# Mutating an antibody Fv against a bacterial response regulator transcription factor

Target sequence: MGITQYAGEHALTERETDVLRQIADGRSNKQIARFLDLAEETVKTHVKNILAKLRADDRTHAVTIAVRRGIIEL

Starting Fv: VH: QVQLVQSGAEVKKPGSSVKVSCKASGGSFRKSTFSWVRQAPGQGLEWMGGIFPILGLINYAQKFQGRVTITADESTSTAYMELSSLRSEDTAVYYCARWELQYYSGSRYYDGGLGIWGQGTTVTVSS VL: QSALTQPASVSASPGQSITISCTGTSSDVRYFYYVSWYQQHPGKAPKLLIFDASRRPSGVSHRFSGSKSGNTASLTISGLQAEDEADYYCSSEQKYLAIVFGTGTKVTVL

The two are predicted to dock like this:
């Protein structure tokens, strides 16, 4: 916790981090929804928020940023 | 502490290839990202490509696509950049640089930049 | 991706402040949240001065500050000293490790 754009107010939520880990495993939004017991629209909202918080262009870019910054670990 | 030591200067003929090494000491090599940046005499900095070993990610600037090959040897903590089909315009200093996560006010994670640079390798291409 | 635009040169007397602009050709402002600045003295490798538009690495003087508005980032050097005479480059991180550098600005201390 406690990172540049994550010093409190812009940090990924625990749920957003869970979703991002699933993205890193190559799962689609539908697969993530099933795995985390969420509606697919809820997963889409989490992905949108992840991209905004990480200032990422797409979900693959978000994974690259998150791994480099230590937000998720492979 | 992290240092990047590059191979020595080279003089090459047009049409040949050059391979520059960049040995990293300190830190975790495979969890680091490395960029190759060149600078022609009197000119600015130009990104050529980069590598992120833990993700198996390699990317090249479009200008160099097809002529540049970037590799990493984790066992020796050494990154390599090979540029083929050399032309006089490729005369430059070639730098390797490591992206460094920066901390602010004691916080654990921040964004970063190319914080560690090698000393540069001068490559001269002449007939 | 085209190089980021910087003025070719800026000069001022010791003790004055200068500001160097860096303007992207893309309207996507996300690139300017990842802007960095580098200082390069002749014959030396570049040195990271500013990351994420406004943050200073440990050991970099508080005389260097960065800011960003829209499609333009700025580096300000306050209390200009002779040692600040160098070339300055901005950069913007793109996806998949790619970096676009600015055209460079030569700072002369009069």

The site comprised a helical stretch from Thr60 to Arg69, the preceding segment around Arg55 and Asp57, and loops at both ends of the target. It offered nonpolar surface flanked by charged side chains.

Binder residues carry H: (heavy) or L: (light) and are numbered sequentially along each chain; target residues have no prefix. Each variant was made from and compared with the template, the best design up to that point. All structures and binding outcomes here were predicted, and none was measured.

## 1. H:p.Thr33Arg + L:p.Tyr31Ile + L:p.Tyr96Trp

H:Thr33 lay against Arg68, L:Tyr31 had no stable contact, and L:Tyr96 hydrogen-bonded to Asp58 while resting on Thr60. The triple mutant looked like a step backward in the prediction. It had no reliable pose. An arginine beside Arg68 may have been repelled, though that mutation was not isolated.

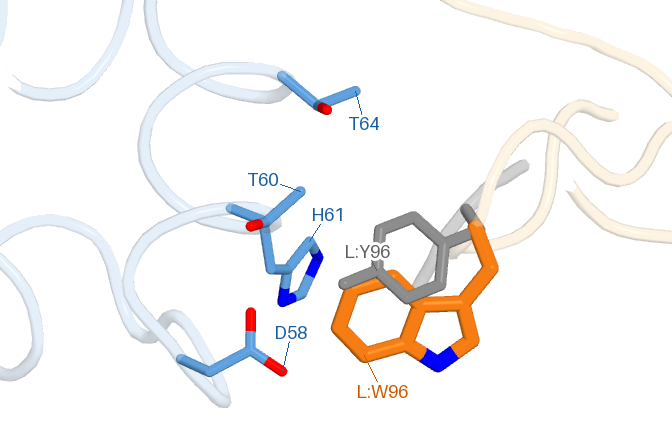
L:p.Tyr96Trp is shown with the old side chain gray, the new one orange, and target residues Asp58, Thr60, His61 and Thr64 blue. The close-ups each come from a single predicted structure, whose polar contacts are dashed; the text counts only contacts that most of the models share.

## 2. L:p.Tyr34Leu

In CDR-L1, L:Tyr34 hydrogen-bonded to the Leu54 backbone and to Arg69, which it also leaned against. As a result of the mutation, predicted affinity held, and the template stayed. Leucine only grazed Arg69, while H:Leu57 settled against Thr64, perhaps offsetting the lost hydrogen bonds.

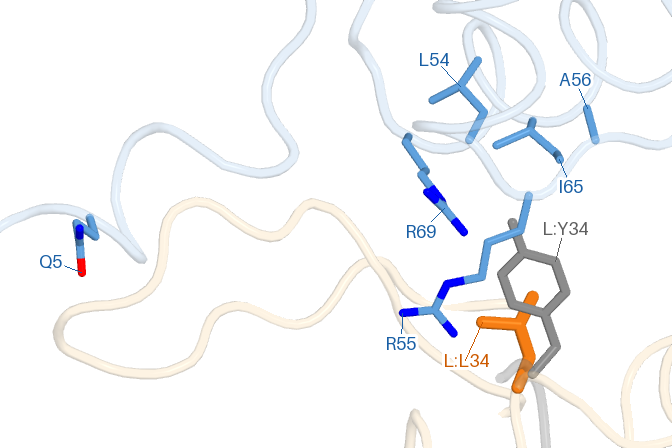
L:p.Tyr34Leu is shown with Leu54, Arg55, Ile65 and Arg69.

## 3. H:p.Leu55Ile + L:p.Arg30Asn + L:p.Leu97Arg

H:Leu55 sat against Thr64 and Leu74, L:Arg30 brushed Asp57, and L:Leu97 brushed Thr64 and Arg68. Relative to the template, these mutations made the Fv a poorer predicted binder. No dependable pose emerged. Altered branching at H:55 or added positive charge near Arg68 could have been responsible.

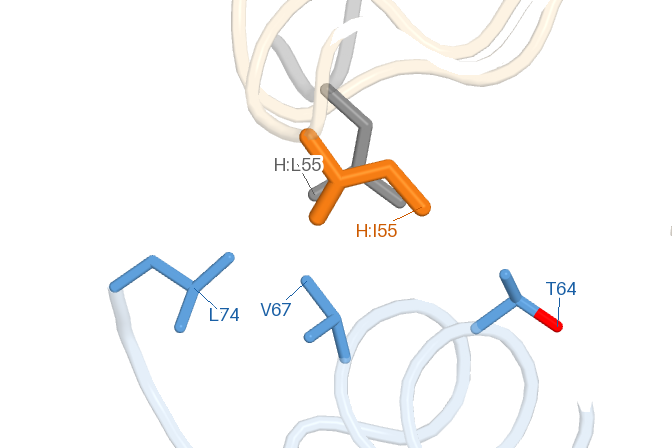
H:p.Leu55Ile is shown with Thr64, Val67 and Leu74.

## 4. H:p.Thr33Gly + H:p.Leu57Ile + H:p.Trp99Leu

H:Thr33 and H:Trp99 both pressed against Arg68, and H:Leu57 just reached Thr64. As modelled, this mutant looked like a step backward, and its placement was uncertain. Shrinking two neighbours of Arg68 probably removed support, including an aromatic face suited to arginine's flat, charged tip.

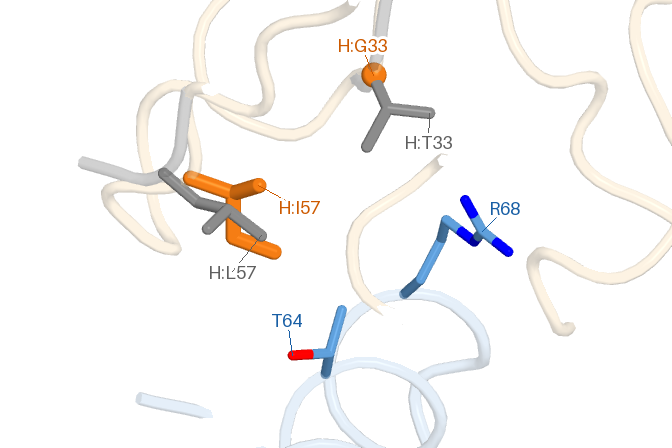
H:p.Leu57Ile and H:p.Thr33Gly are overlaid on the template's pose, with Thr64 and Arg68.

## 5. H:p.Phe52Glu

H:Phe52, in CDR-H2, covered Thr64, Val67 and Arg68. With this mutation alone, predicted affinity decreased sharply, and no credible pose remained. Although glutamate could in principle pair with Arg68, this patch apparently needed a nonpolar ring more than an opposite charge.

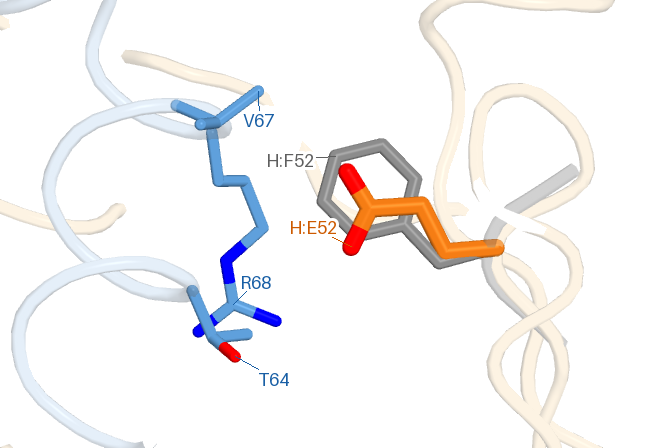
H:p.Phe52Glu is overlaid on the template's pose, with Thr64, Val67 and Arg68.

## 6. L:p.Tyr96Trp

L:Tyr96, in CDR-L3, touched Thr60 and hydrogen-bonded to Asp58. Tryptophan made the Fv an equivalent predicted binder, and the template was retained. The pose shifted, keeping the Thr60 contact but losing the hydrogen bond, which therefore seemed dispensable.

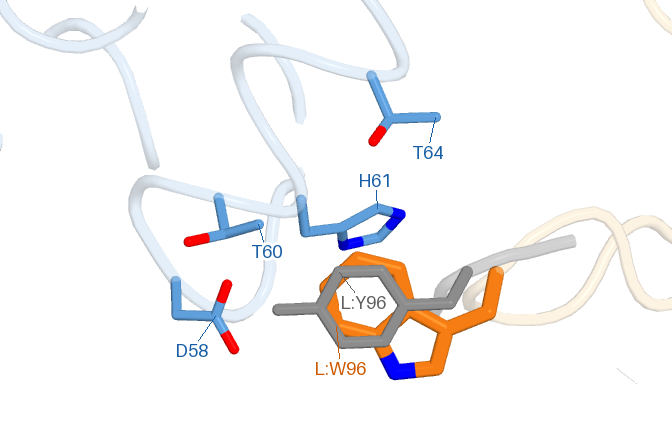
L:p.Tyr96Trp is shown with Asp58, Thr60, His61 and Thr64.

## 7. H:p.Lys31Leu + H:p.Leu57Ile + L:p.Tyr96Trp

H:Lys31 had no lasting contact, H:Leu57 skimmed Thr64, and L:Tyr96 engaged Asp58 and Thr60. The combination looked like a predicted setback, with no trustworthy pose. Since the tryptophan alone had been neutral, the heavy-chain mutations probably contributed, but the contacts did not explain how.

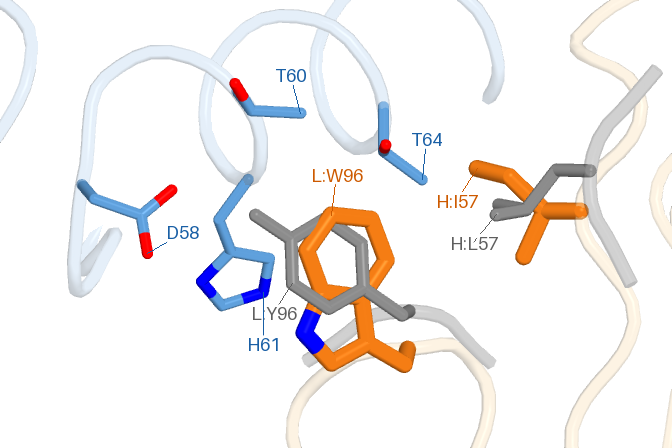
L:p.Tyr96Trp and H:p.Leu57Ile are shown with Asp58, Thr60, His61 and Thr64.

## 8. H:p.Thr33Val + H:p.Tyr110Arg + L:p.Tyr96Trp

H:Thr33 adjoined Arg68, H:Tyr110 grazed Arg69, and L:Tyr96 met Asp58 and Thr60. As a result of these mutations, computed affinity decreased. The Fv could not be placed reliably. Repulsion between the new arginine and Arg69 was one possible cause, and loss of the threonine hydroxyl another.

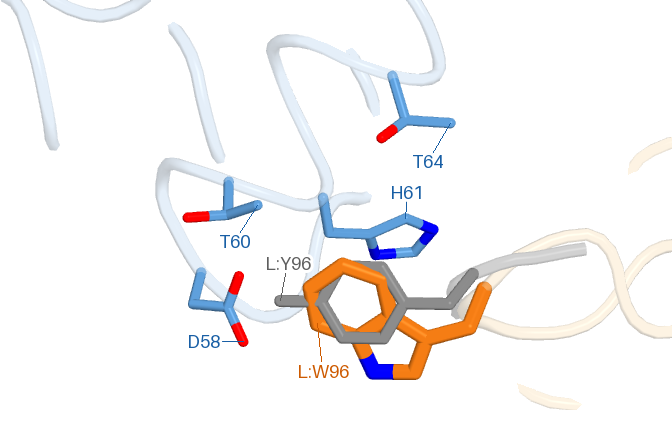
L:p.Tyr96Trp appears alongside Asp58, Thr60, His61 and Thr64.

## 9. H:p.Phe52Trp + H:p.Trp99Asp + L:p.Leu97Asp

H:Phe52 spanned Thr64, Val67 and Arg68, H:Trp99 flanked Arg68, and L:Leu97 lightly touched Thr64 and Arg68. Relative to the template, this set made a far poorer predicted binder, without a settled pose. The aspartates may have been poor substitutes for packing around Arg68, or the larger ring at H:52 may have crowded the helix.

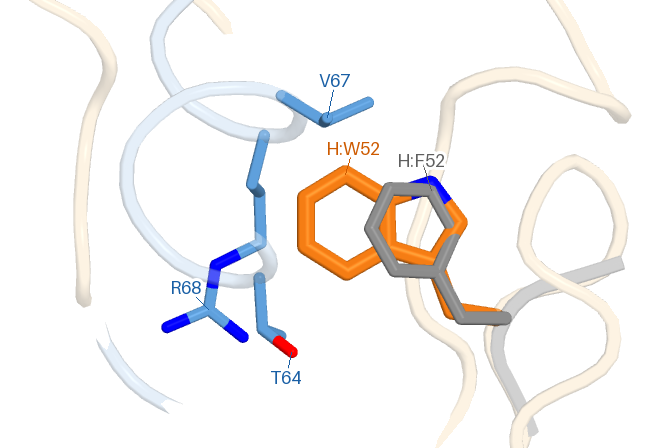
H:p.Phe52Trp is overlaid on the template's pose, with Thr64, Val67 and Arg68.

## 10. H:p.Leu55Thr

H:Leu55, in CDR-H2, rested on Thr64 and Leu74. The threonine mutant looked like a step backward in the prediction and gave no convincing pose. A shorter, more polar side chain probably could not maintain the hydrophobic contact with Leu74.

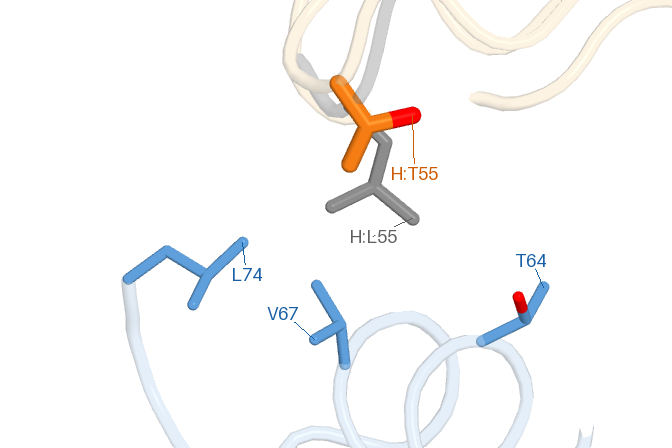
H:p.Leu55Thr is overlaid on the template's pose, with Thr64, Val67 and Leu74.

## 11. H:p.Tyr110His + L:p.Tyr34Pro + L:p.Lys95Asn

H:Tyr110 brushed Arg69, and L:Tyr34 hydrogen-bonded to Arg69 and the Leu54 backbone. L:Lys95 lay against Asp57 and His61 and formed a salt bridge with Asp58. After these mutations, predicted affinity held, so the template was unchanged.

In a shifted pose, histidine still brushed Arg69, proline made no stable contact, and H:Asp111 stopped packing against Arg69. Asparagine kept the His61 contact and hydrogen-bonded to Asp57, possibly compensating for the losses.

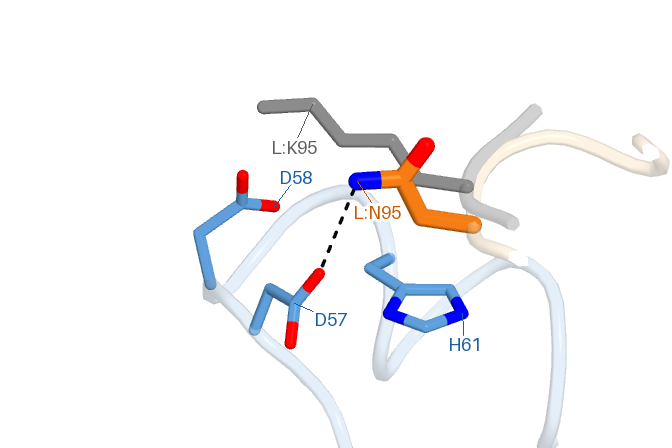
L:p.Lys95Asn is shown with Asp57, Asp58 and His61.

## 12. H:p.Tyr110Thr

H:Tyr110, in CDR-H3, made only glancing contact with Arg69. Threonine made the Fv an equivalent predicted binder and was not carried forward. It skimmed Ile3, Arg69 and Gly70, suggesting that neither side chain contributed much in this template.

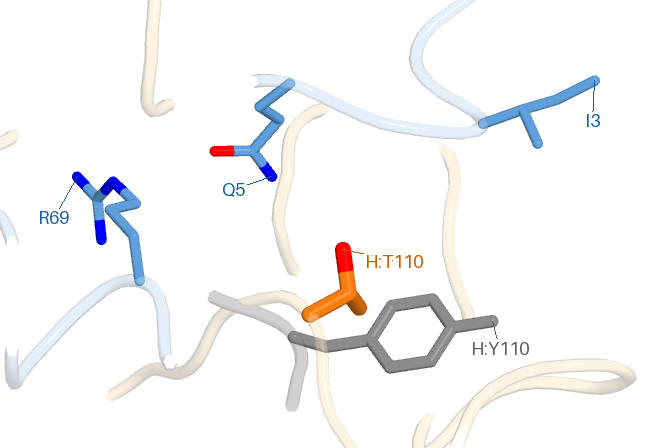
H:p.Tyr110Thr is shown with Ile3, Gln5 and Arg69, the template superimposed on the new pose.

## 13. H:p.Phe52Ile + H:p.Trp99Lys + L:p.Lys95Pro

H:Phe52 covered Thor64, Val67 and Arg68, H:Trp99 abutted Arg68, and L:Lys95 engaged Asp57, Asp58 and His61. The modelled mutant looked like a large step backward, and its pose was unresolved. Losing both rings while adding positive charge beside Arg68 was a plausible cause, though proline might also have distorted CDR-L3.

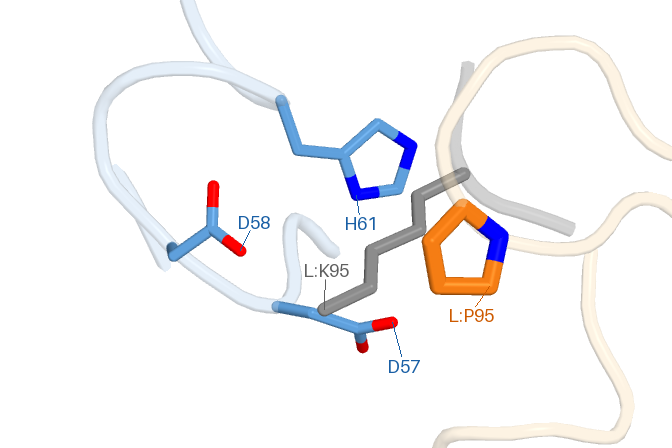
L:p.Lys95Pro is overlaid on the template's pose, with Asp57, Asp58 and His61.

## 14. L:p.Tyr96Ser

L:Tyr96 rested on Thr60 and hydrogen-bonded to Asp58. As a result of the mutation, predicted affinity increased greatly, and this variant became the template.

Serine gave up the Asp58 bond but nestled against Thr60 and His61 and hydrogen-bonded to Thr64. H:Leu57 gained contact with Thr60, while L:Lys95 stopped packing against His61. The small polar side chain probably let the helix seat more closely than either tyrosine or tryptophan allowed.

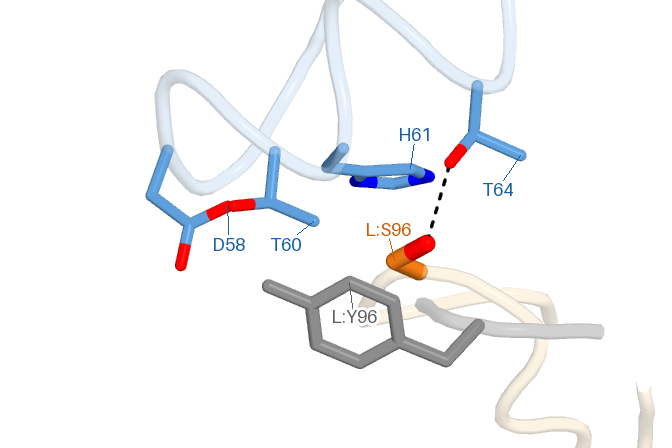
L:p.Tyr96Ser is shown with Asp58, Thr60, His61 and Thr64.

## 15. H:p.Tyr104Phe + H:p.Arg108Lys + L:p.Tyr31Arg

All three original residues made marginal contacts: H:Tyr104 with Ile3, H:Arg108 with Ile3 and Gln5, and L:Tyr31 with Asp57. Relative to the template, the mutations made a better predicted binder, and all were carried forward with L:Ser96.

Phenylalanine had no persistent contact, and lysine lay against Ala7. L:Arg31 formed a salt bridge with Asp57, while L:Lys95 lost the one it had made there in the template. Arginine may have been the better-placed partner for that acid, but no mutation was tested separately.

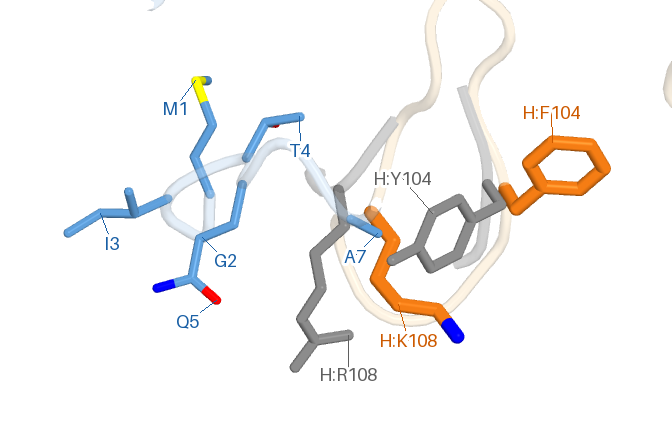
H:p.Arg108Lys and H:p.Tyr104Phe are shown with Ile3, Thr4, Gln5 and Ala7.

## 16. H:p.Tyr110Lys

H:Tyr110 by now lay against Ala7 and Gly8. The lysine mutant looked like a major step backward in predicted binding.

The pose shifted, and lysine only grazed Ile3, Arg69, Gly70 and Glu73. Packing was lost between H:Phe52 and Arg68, H:Leu55 and Leu74, and H:Tyr103 and Thr4. New hydrogen bonds from H:Lys31 and H:Trp99 to the target backbone apparently did not compensate. Histidine and threonine had been tolerated earlier, so the ring may have acquired a role in this template, or positive charge may have been unwelcome near Arg69.

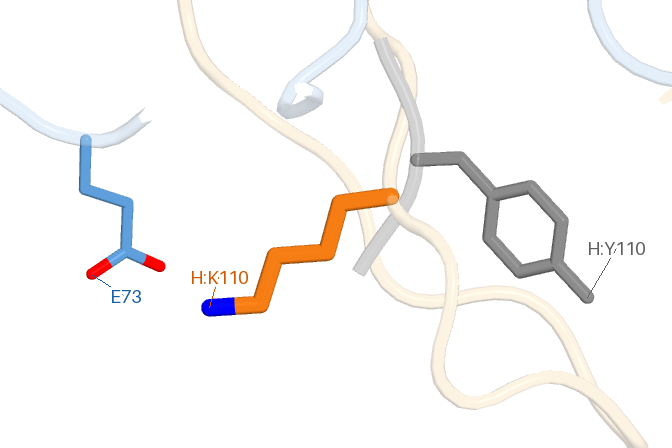
H:p.Tyr110Lys is shown with Glu73, the template superimposed on the new pose.

## 17. H:p.Phe52Tyr + L:p.Gln94Met + L:p.Leu97Asn

H:Phe52 still covered Thr64, Val67 and Arg68, while L:Gln94 brushed Asp57 and His61, and L:Leu97 brushed Thor64. With these mutations, computed affinity decreased steeply, and no reliable pose was found. Burying a hydroxyl at H:52 may have been costly, although the light-chain mutations could have contributed.

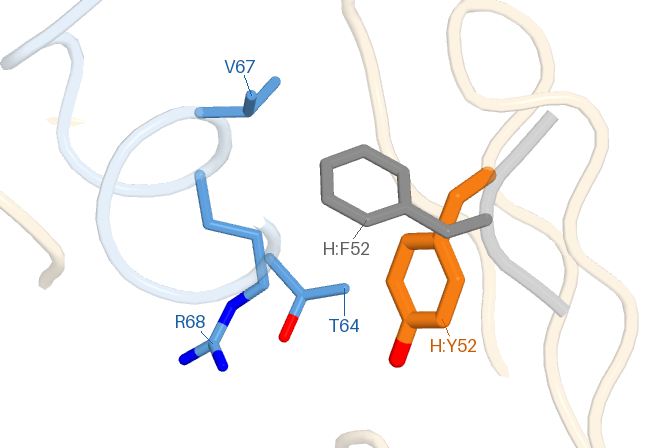
H:p.Phe52Tyr is shown with Thr64, Val67 and Arg68.

## 18. H:p.Tyr103Lys + H:p.Tyr109Trp + L:p.Tyr34His

H:Tyr103 touched Thr4. H:Tyr109 lay against Thr4, Gln5, Tyr6 and Arg69 and hydrogen-bonded to the backbones of Gln5, Ala7 and Arg69. L:Tyr34 contacted Arg55 and Ile65 and bonded to Leu54 and Arg69. Relative to the template, the mutations made a poorer predicted binder.

Lysine found no steady partner, and tryptophan kept only the Thr4 contact and the Gln5 backbone bond. Histidine rested on Arg55 and bonded to the Leu54 and Arg55 backbones, but lost Ile65 and Arg69. H:Leu101 also lost its packing with Arg68, and H:Ser107 its backbone bond with Gln5. A looser CDR-H3 grip on the N-terminal loop was the likely cost.

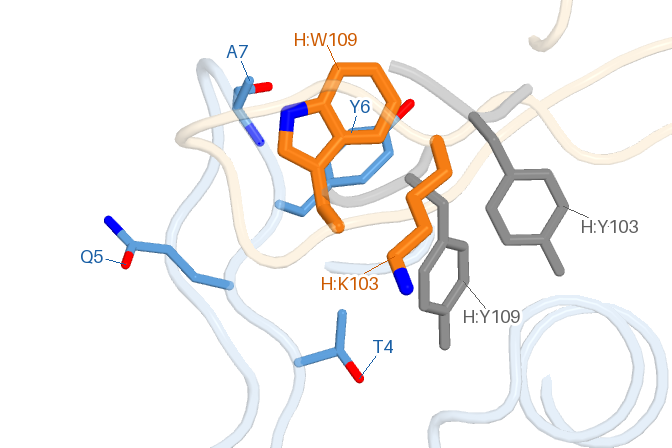
H:p.Tyr109Trp and H:p.Tyr103Lys are shown with Thr4 through Ala7, the template superimposed on the new pose.

## The best design

Variant 15 was the best overall, with far better predicted binding than the start. It carried H:p.Tyr104Phe + H:p.Arg108Lys + L:p.Tyr31Arg + L:p.Tyr96Ser, and its interface was modelled with confidence.

Final Fv: VH: QVQLVQSGAEVKKPGSSVKVSCKASGGSFRKSTFSWVRQAPGQGLEWMGGIFPILGLINYAQKFQGRVTITADESTSTAYMELSSLRSEDTAVYYCARWELQYFSGSKYYDGGLGIWGQGTTVTVSS VL: QSALTQPASVSASPGQSITISCTGTSSDVRRFYYVSWYQQHPGKAPKLLIFDASRRPSGVSHRFSGSKSGNTASLTISGLQAEDEADYYCSSEQKSLAIVFGTGTKVTVL

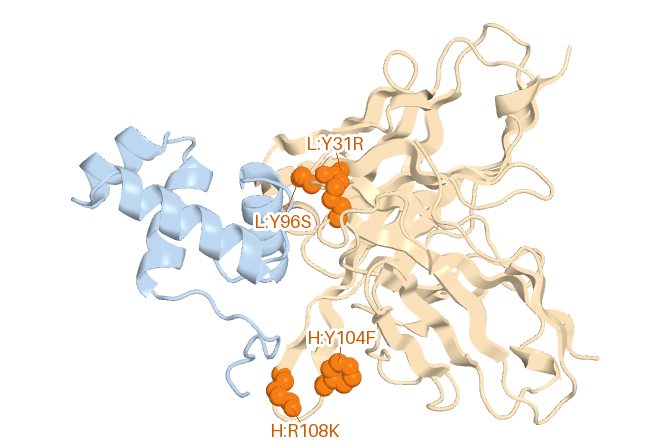
The final complex is shown with the target pale blue, the binder pale orange, and side chains that differ from the start as orange spheres.

## What this target wants

On the helix, the predictions favored phenylalanine at H:52, leucine at H:55 reaching toward Leu74, and a small hydrogen-bonding serine at L:96. Single mutations supported each choice.

Other preferences rested on combined mutations or modelled contacts. Arg68 was met by nonpolar H:Trp99 and H:Leu101 and by acidic L:Glu93 and H:Asp111, the latter also pairing with Arg69. CDR-H3 held the N-terminal loop through backbone hydrogen bonds and tyrosines at H:103, H:109 and H:110. L:Arg31 and L:Asp52 complemented the charges of Asp57 and Arg55.

The predictions argued against replacing H:Phe52, trading aromatic packing around Arg68 for charge, putting a short polar residue at H:55, placing positive charge at H:110, or keeping a bulky ring at L:96.